Biochemist: A phenylalanine followed by four prolines stands out in one loop of our target, an allene oxide cyclase barrel-like domain-containing protein from Actinomycetes.

The target reads: MAEDKVMKFVAKPINREVFKNGSSETNIGDRSLFTHALFRDGEEVGFDGGACTVVRIEDDGRYYILCNVSMMLPEGTIAFQTFVEEVFPPPPFYAAITGGTGEYRGISGEMHIDPASPDTHYYTLYLD

The starting 64-residue minibinder reads: MKARILTPDGRVIERFLFKENEGAEEVVVDAARKYLALSDLEYLYIEFLIDGKWVRKVVPKQHN

Here is the predicted structure of the unmutated complex.
Amino acid sequence: MAEDKVMKFVAKPINREVFKNGSSETNIGDRSLFTHALFRDGEEVGFDGGACTVVRIEDDGRYYILCNVSMMLPEGTIAFQTFVEEVFPPPPFYAAITGGTGEYRGISGEMHIDPASPDTHYYTLYLD
Amino acid sequence: MKARILTPDGRVIERFLFKENEGAEEVVVDAARKYLALSDLEYLYIEFLIDGKWVRKVVPKQHN
């Protein structure tokens, strides 16, 4: 019987920087850079840092972002990537776990990200 | 042009760097309104760096 391995964190924004390449419209190459404090069982255990870039815009104005994030934790790092349409309000979405270091070497699986509020996001990692 | 969004108690929640100034205020106002729509706050400050000084405006929560 295989056991599912699950890790959970609460991510709280520390900073967010938005770079706009032009007018009020969304543009290819517009990006955000951000960091979050990471909490496990109510204790701050680390932080993450990442970037999202607008890489595709449809004729009707819908657009897609490519995001890469790395979590810095006491046991090592965990990286993840996602490609999603950016919408408001932001729905939950999944990201691919792309790798890890330290105790996380060989990590694989996916993670669920629920951007429940502007101040609080919930990460659930479903490990292989 | 640099801009930022702040909570009423002065915490900066988002910063912007625009290559072009035209339309920048509308982008920042829209972002502030989106934040307000998902929070309990009744307003946010937005600020624009003009001639070396931050110029503040208030963005109230939109009412239905």
């Amino acid at each position: 019987m295989a056991e599912d391995k699950v890790m959970k964190f609460v991510a709280k924004p520390i900073n967010r920087e938005v770079f706009k390449n032009g007018s009020s419209e969304t543009n290819i190459g517009d990006r955000s850079l951000f960091t979050h404090a990471l909490f496990r069982d109510g204790e701050e255990v680390g932080f993450d840092g990442g970037a999202c870039t607008v890489v595709r815009i449809e004729d009707d104005g819908r657009y897609y972002i490519l995001c890469n994030v790395s979590m810095m934790l006491p046991e090592g790092t965990i990286a993840f990537q996602t490609f999603v349409e950016e919408v408001f309000p932001p729905p939950p979405f999944y990201a691919a776990i792309t790798g890890g270091t330290g105790e996380y070497r060989g990590i694989s699986g996916e993670m669920h990200i629920d951007p429940a509020s502007p101040d609080t996001h919930y990460y659930t990692l479903y490990l292989d | 042009m640099k801009a930022r969004i702040l909570t009423p108690d002065g915490r900066v929640i988002e910063r912007f760097l625009f290559k072009e100034n035209e339309g920048a205020e509308e982008v920042v106002v829209d972002a502030a309104r989106k934040y307000l729509a998902l929070s309990d706050l009744e307003y946010l400050y937005i600020e624009f760096l003009i001639d070396g000084k931050w110029v503040r405006k208030v963005v109230p929560k939109q009412h239905n």

How do they meet?

Structural biologist: All structures and outcomes here are computed, not measured. The binder's second strand pairs with the target's strand from Arg16 to Lys20, while its first helix rests against that phenylalanine, Phe88, and the target's Pro89 and Pro118.

Biochemist: What does the first round make of Tyr35Ser, in the binder's helix?

Structural biologist: It ranks far worse than the start. Tyrosine lies against the target's Pro118 and hydrogen-bonds to Asp119. Serine yields no reliable binding arrangement, probably because it is too short to cover the proline.

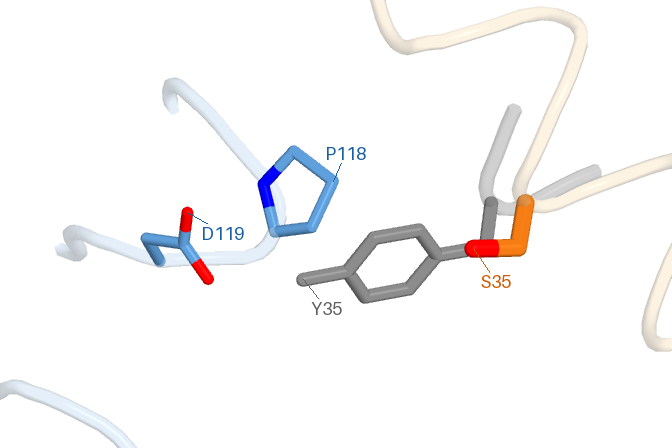
Tyr35Ser near the target's Pro118 and Asp119, with the old side chain gray, the new orange and target residues blue. Only one of the repeated predictions is pictured each time, with dashes for its possible hydrogen bonds; a bond that most other predictions lack is treated as absent in the text.

Biochemist: And Phe18Met, in the pairing strand?

Structural biologist: That also ranks far worse. Both side chains touch the target's Lys20, so the contacts don't explain it. A flat ring may support lysine's hydrocarbon stem better than a flexible chain does.

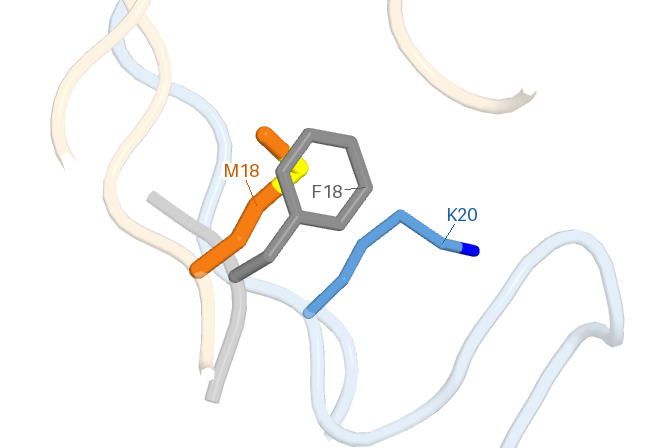
Phe18Met beside the target's Lys20.

Biochemist: What about Glu20Trp, in the following loop?

Structural biologist: The design ranks far worse. Tryptophan keeps glutamate's contact with the target's Gly22 and adds Asn21. But binder Val27 leaves the target's Ser24, and binder Asp30 approaches the target's similarly charged Glu25, suggesting that the bulky ring shifts the fit.

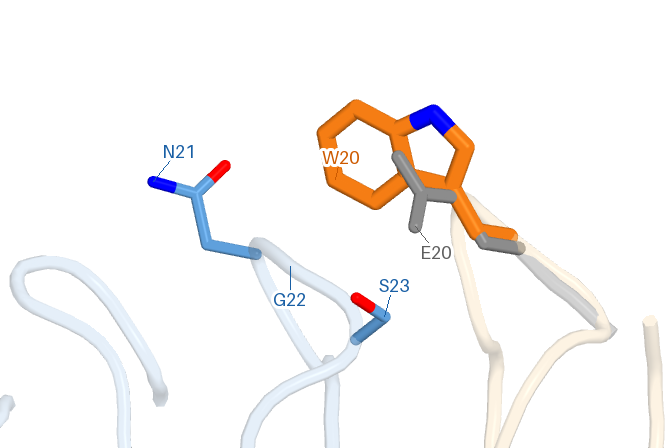
Glu20Trp with the target's Asn21, Gly22 and Ser23.

Biochemist: How does Tyr35Lys fare?

Structural biologist: It ranks far worse, and the complex cannot be placed with confidence. Lysine could in principle pair with the target's Asp119, but it lacks the ring that covers Pro118, which may matter more.

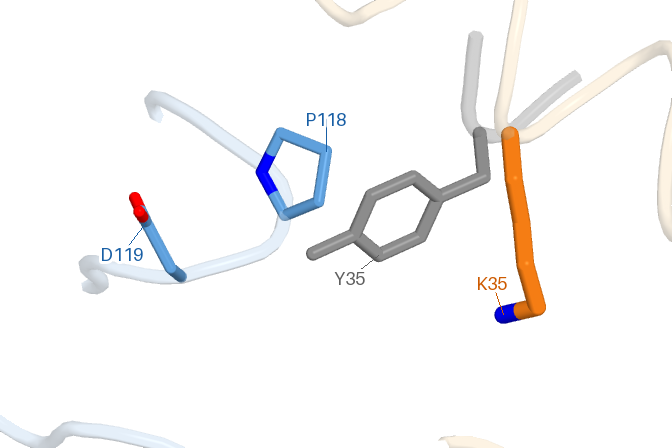
Tyr35Lys near the target's Pro118 and Asp119.

Biochemist: Next is Phe18Glu.

Structural biologist: This one ranks far worse, with no dependable docking. An opposite charge might seem to suit the target's Lys20, yet it apparently cannot replace phenylalanine's nonpolar face.

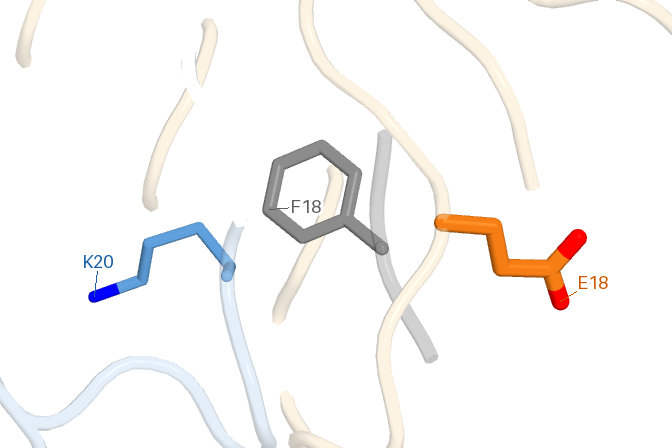
Phe18Glu, laid onto the earlier design's pose, beside the target's Lys20.

Biochemist: What happens with Phe16Met/Glu20Asp?

Structural biologist: The pair ranks about level with the start, which remains the running best. Methionine only grazes the target's Val18, where phenylalanine sits snugly. Aspartate trades the contact with the target's Gly22 for hydrogen bonds to Ser23, including its backbone. A loss and a gain may cancel.

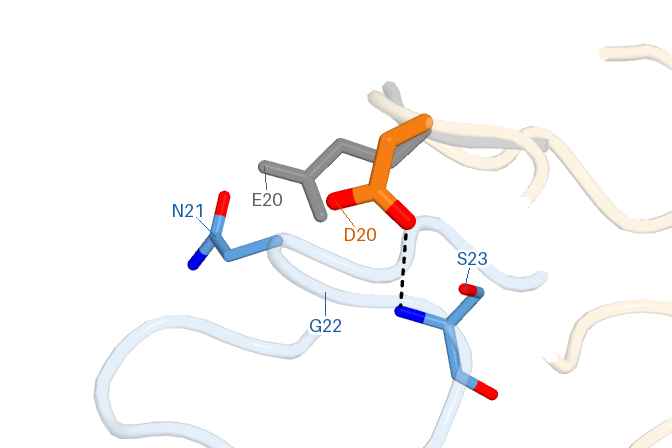
Glu20Asp with the target's Asn21, Gly22 and Ser23.

Biochemist: And Glu14Tyr/Leu38Trp, in strand and helix respectively?

Structural biologist: Together they rank worse. Tyrosine still touches the target's Arg16 but loses glutamate's salt bridge to it and the contact with Val18. Tryptophan keeps the target's Pro118 but exchanges Phe88 and Pro89 for Pro90, Pro115 and Ser117. Either mutation could be responsible.

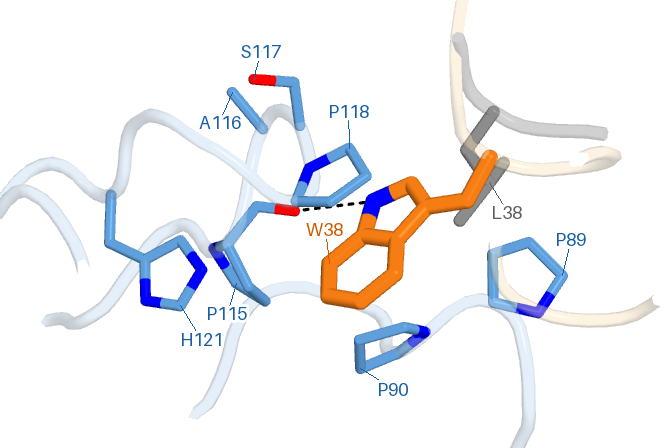
Leu38Trp among the target's Pro89, Pro90, Pro115, Ser117 and Pro118.

Biochemist: What about another strand and helix pair, Glu14Met/Val27Tyr?

Structural biologist: It ranks better and becomes the running best. Methionine gives up the salt bridge but stays against the target's Arg16 and Val18. Tyrosine keeps valine's contact with the target's Ser24 and also reaches Lys20. Binder Lys19 and Glu20 gain backbone hydrogen bonds to the target's Gly22. Neither mutation can be credited alone.

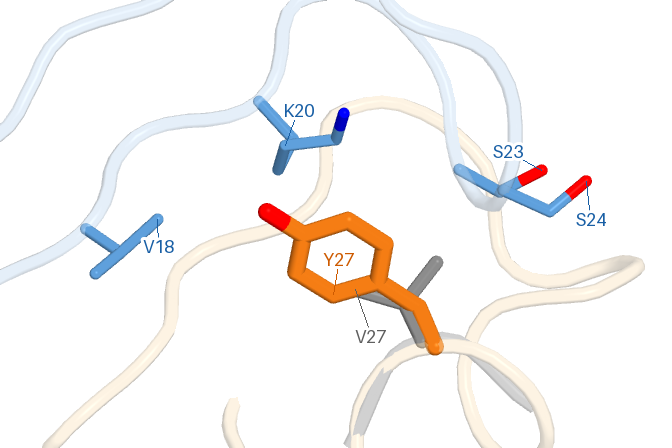
Val27Tyr with the target's Val18, Lys20, Ser23 and Ser24.

Biochemist: On that background, how does Phe18His do?

Structural biologist: It ranks worse. Phenylalanine now touches the target's Lys20 and Ser23, whereas histidine keeps only Lys20. Both new backbone bonds to Gly22 disappear, and binder Met14 leaves the target's Val18. A smaller, more polar ring seems to seat the strand less well.

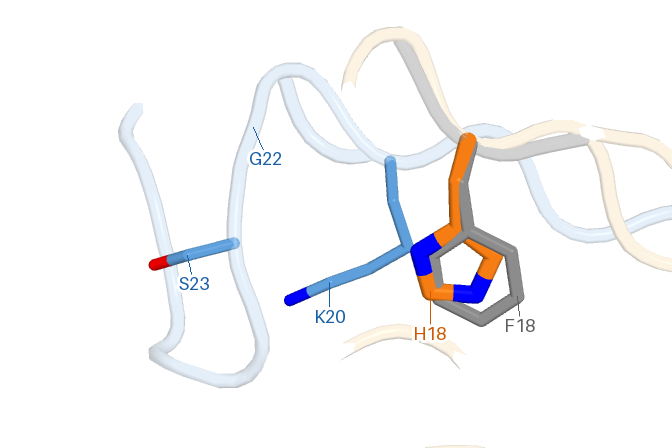
Phe18His with the target's Lys20, Gly22 and Ser23.

Biochemist: And Phe16Leu?

Structural biologist: Leucine ranks better, so it joins the running best. Both residues rest on the target's Val18, leaving no obvious explanation in the contacts. A compact aliphatic side chain may simply fit more comfortably.

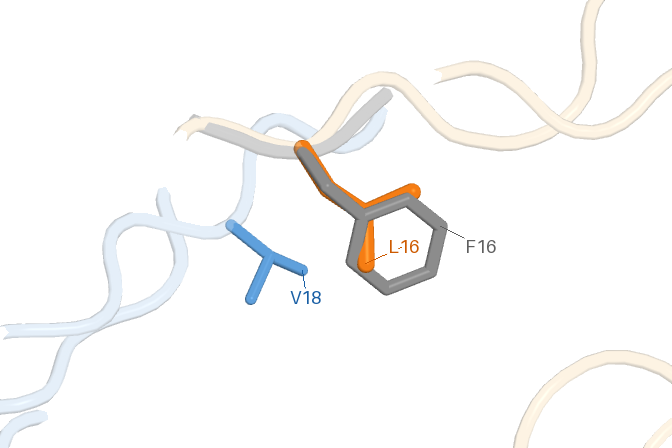
Phe16Leu beside the target's Val18.

Biochemist: Where does Leu38Glu land?

Structural biologist: It ranks worse. Glutamate retains the target's Pro89 and Pro118 but loses Phe88. These nonpolar rings offer a carboxylate little in return for shedding water, which probably favors leucine.

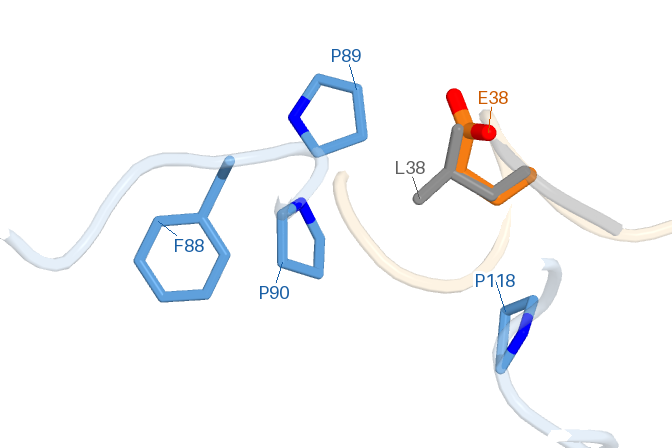
Leu38Glu among the target's Phe88, Pro89, Pro90 and Pro118.

Biochemist: What does Leu17Tyr do in the pairing strand?

Structural biologist: The result ranks better and is carried forward. Tyrosine preserves leucine's backbone bonds to the target's Val18 and Lys20 and its contact with Phe19. It also leans on the target's Glu17 and hydrogen-bonds to it. A ring with a polar tip plausibly suits these mixed neighbors.

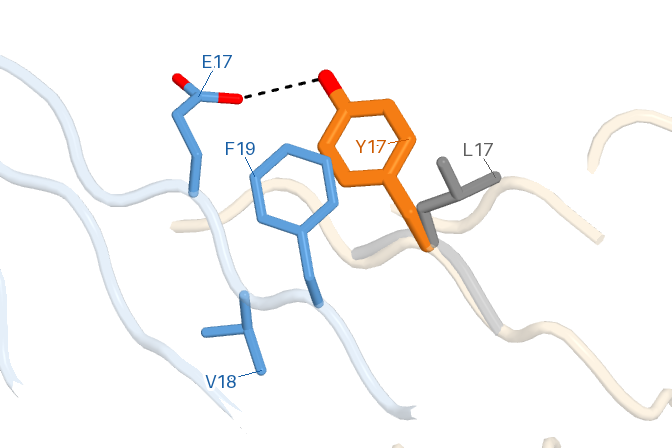
Leu17Tyr with the target's Glu17, Val18 and Phe19.

Biochemist: How about Leu16Ile?

Structural biologist: The ranking hardly moves, and leucine stays. Isoleucine meets the target's Val18 too, so the two seem interchangeable. Binder Tyr35 loses its hydrogen bond to the target's Asp119 without evident cost.

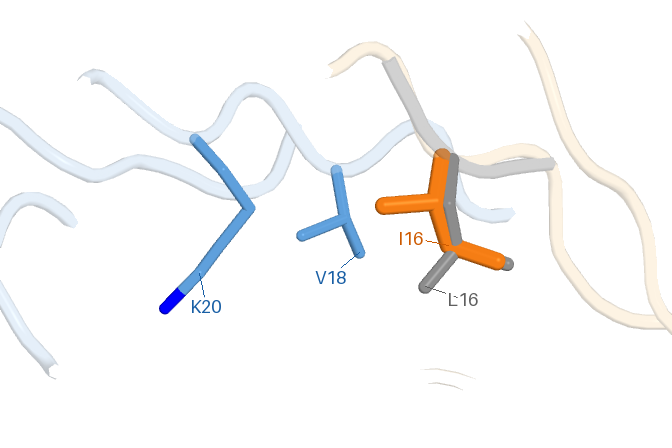
Leu16Ile near the target's Val18 and Lys20.

Biochemist: And Leu16Arg?

Structural biologist: Arginine ranks far worse and gives no trustworthy model of the complex. It would put a long, positive side chain by the target's nonpolar Val18 and near the positive Lys20, probably a mismatch with both.

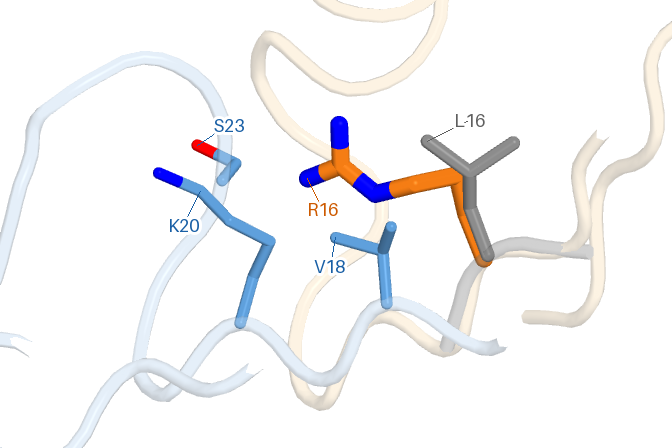
Leu16Arg, laid onto the earlier design's pose, near the target's Val18, Lys20 and Ser23.

Biochemist: What comes of Tyr17His/Tyr35Val?

Structural biologist: The combination ranks worse. Histidine keeps the backbone pairing, the contact with the target's Phe19 and the hydrogen bond to Glu17, but no longer lies against that glutamate. Valine touches the target's Pro118 without bonding to Asp119. Both offer less surface, and their effects cannot be separated.

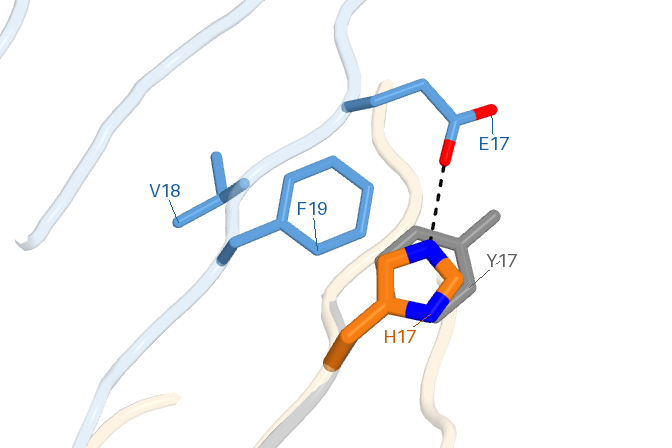
Tyr17His with the target's Glu17, Val18 and Phe19.

Biochemist: What about Arg11Asn, in the loop before the pairing strand?

Structural biologist: It ranks about the same, so arginine remains. Arginine forms a salt bridge with the target's Asp119, while asparagine makes no lasting contact. Binder Tyr35 also loses its bond to Asp119, suggesting that this aspartate contributes little.

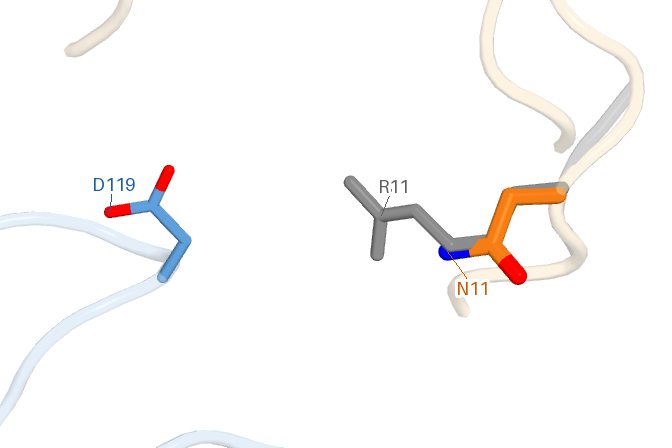
Arg11Asn near the target's Asp119.

Biochemist: And Met14Phe/Lys19Asn, at opposite ends of that strand?

Structural biologist: These rank worse. Phenylalanine keeps the target's Arg16 but loses Val18. Asparagine retains the backbone bond to the target's Lys20 and still touches Asn21, but drops the hydrogen bond to Asn21. It bonds to the backbone of Gly22, though the backbone pairing of binder positions 19 and 20 with that glycine is gone. The cost could come from either mutation.

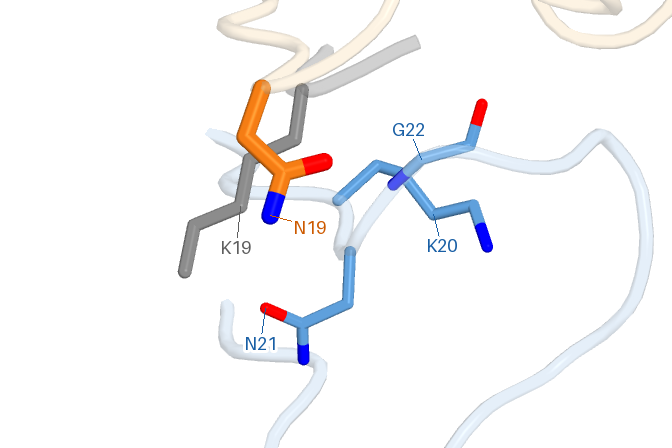
Lys19Asn with the target's Lys20, Asn21 and Gly22.

Biochemist: Which design is best overall?

Structural biologist: The one carrying Glu14Met/Phe16Leu/Leu17Tyr/Val27Tyr. It ranks far better than the start, and its interface is predicted with confidence.

Its sequence is: MKARILTPDGRVIMRLYFKENEGAEEYVVDAARKYLALSDLEYLYIEFLIDGKWVRKVVPKQHN

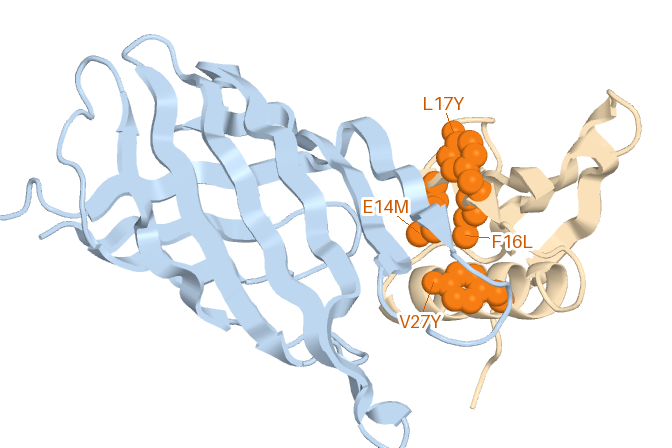
The final complex, with the target pale blue, the binder pale orange and side chains that differ from the start as orange spheres.

Biochemist: So what does this target want from a binder?

Structural biologist: The predictions favor a strand whose backbone, at binder Arg15, Tyr17, Lys19 and Glu20, pairs with the target from Arg16 to Gly22. Along it, they prefer leucine or isoleucine at 16 against the target's Val18, tyrosine at 17 across Glu17 and Phe19, and phenylalanine at 18 against Lys20. Methionine at 14 and tyrosine at 27 are favored as a pair.

On the binder's helix, they favor tyrosine at 35 over the target's Pro118, apparently more for its ring than its hydrogen bond, and leucine at 38 among Phe88, Pro89 and Pro118.

They argue against the charged replacements tried at binder positions 16, 18, 35 and 38, against giving up the rings of Phe18 and Tyr35, and against tryptophan at 20. Aromatics at 14 and tryptophan at 38 look doubtful, though they appear only alongside other mutations. Overall, the predictions favor well-fitted nonpolar surfaces around a paired backbone over potential salt bridges.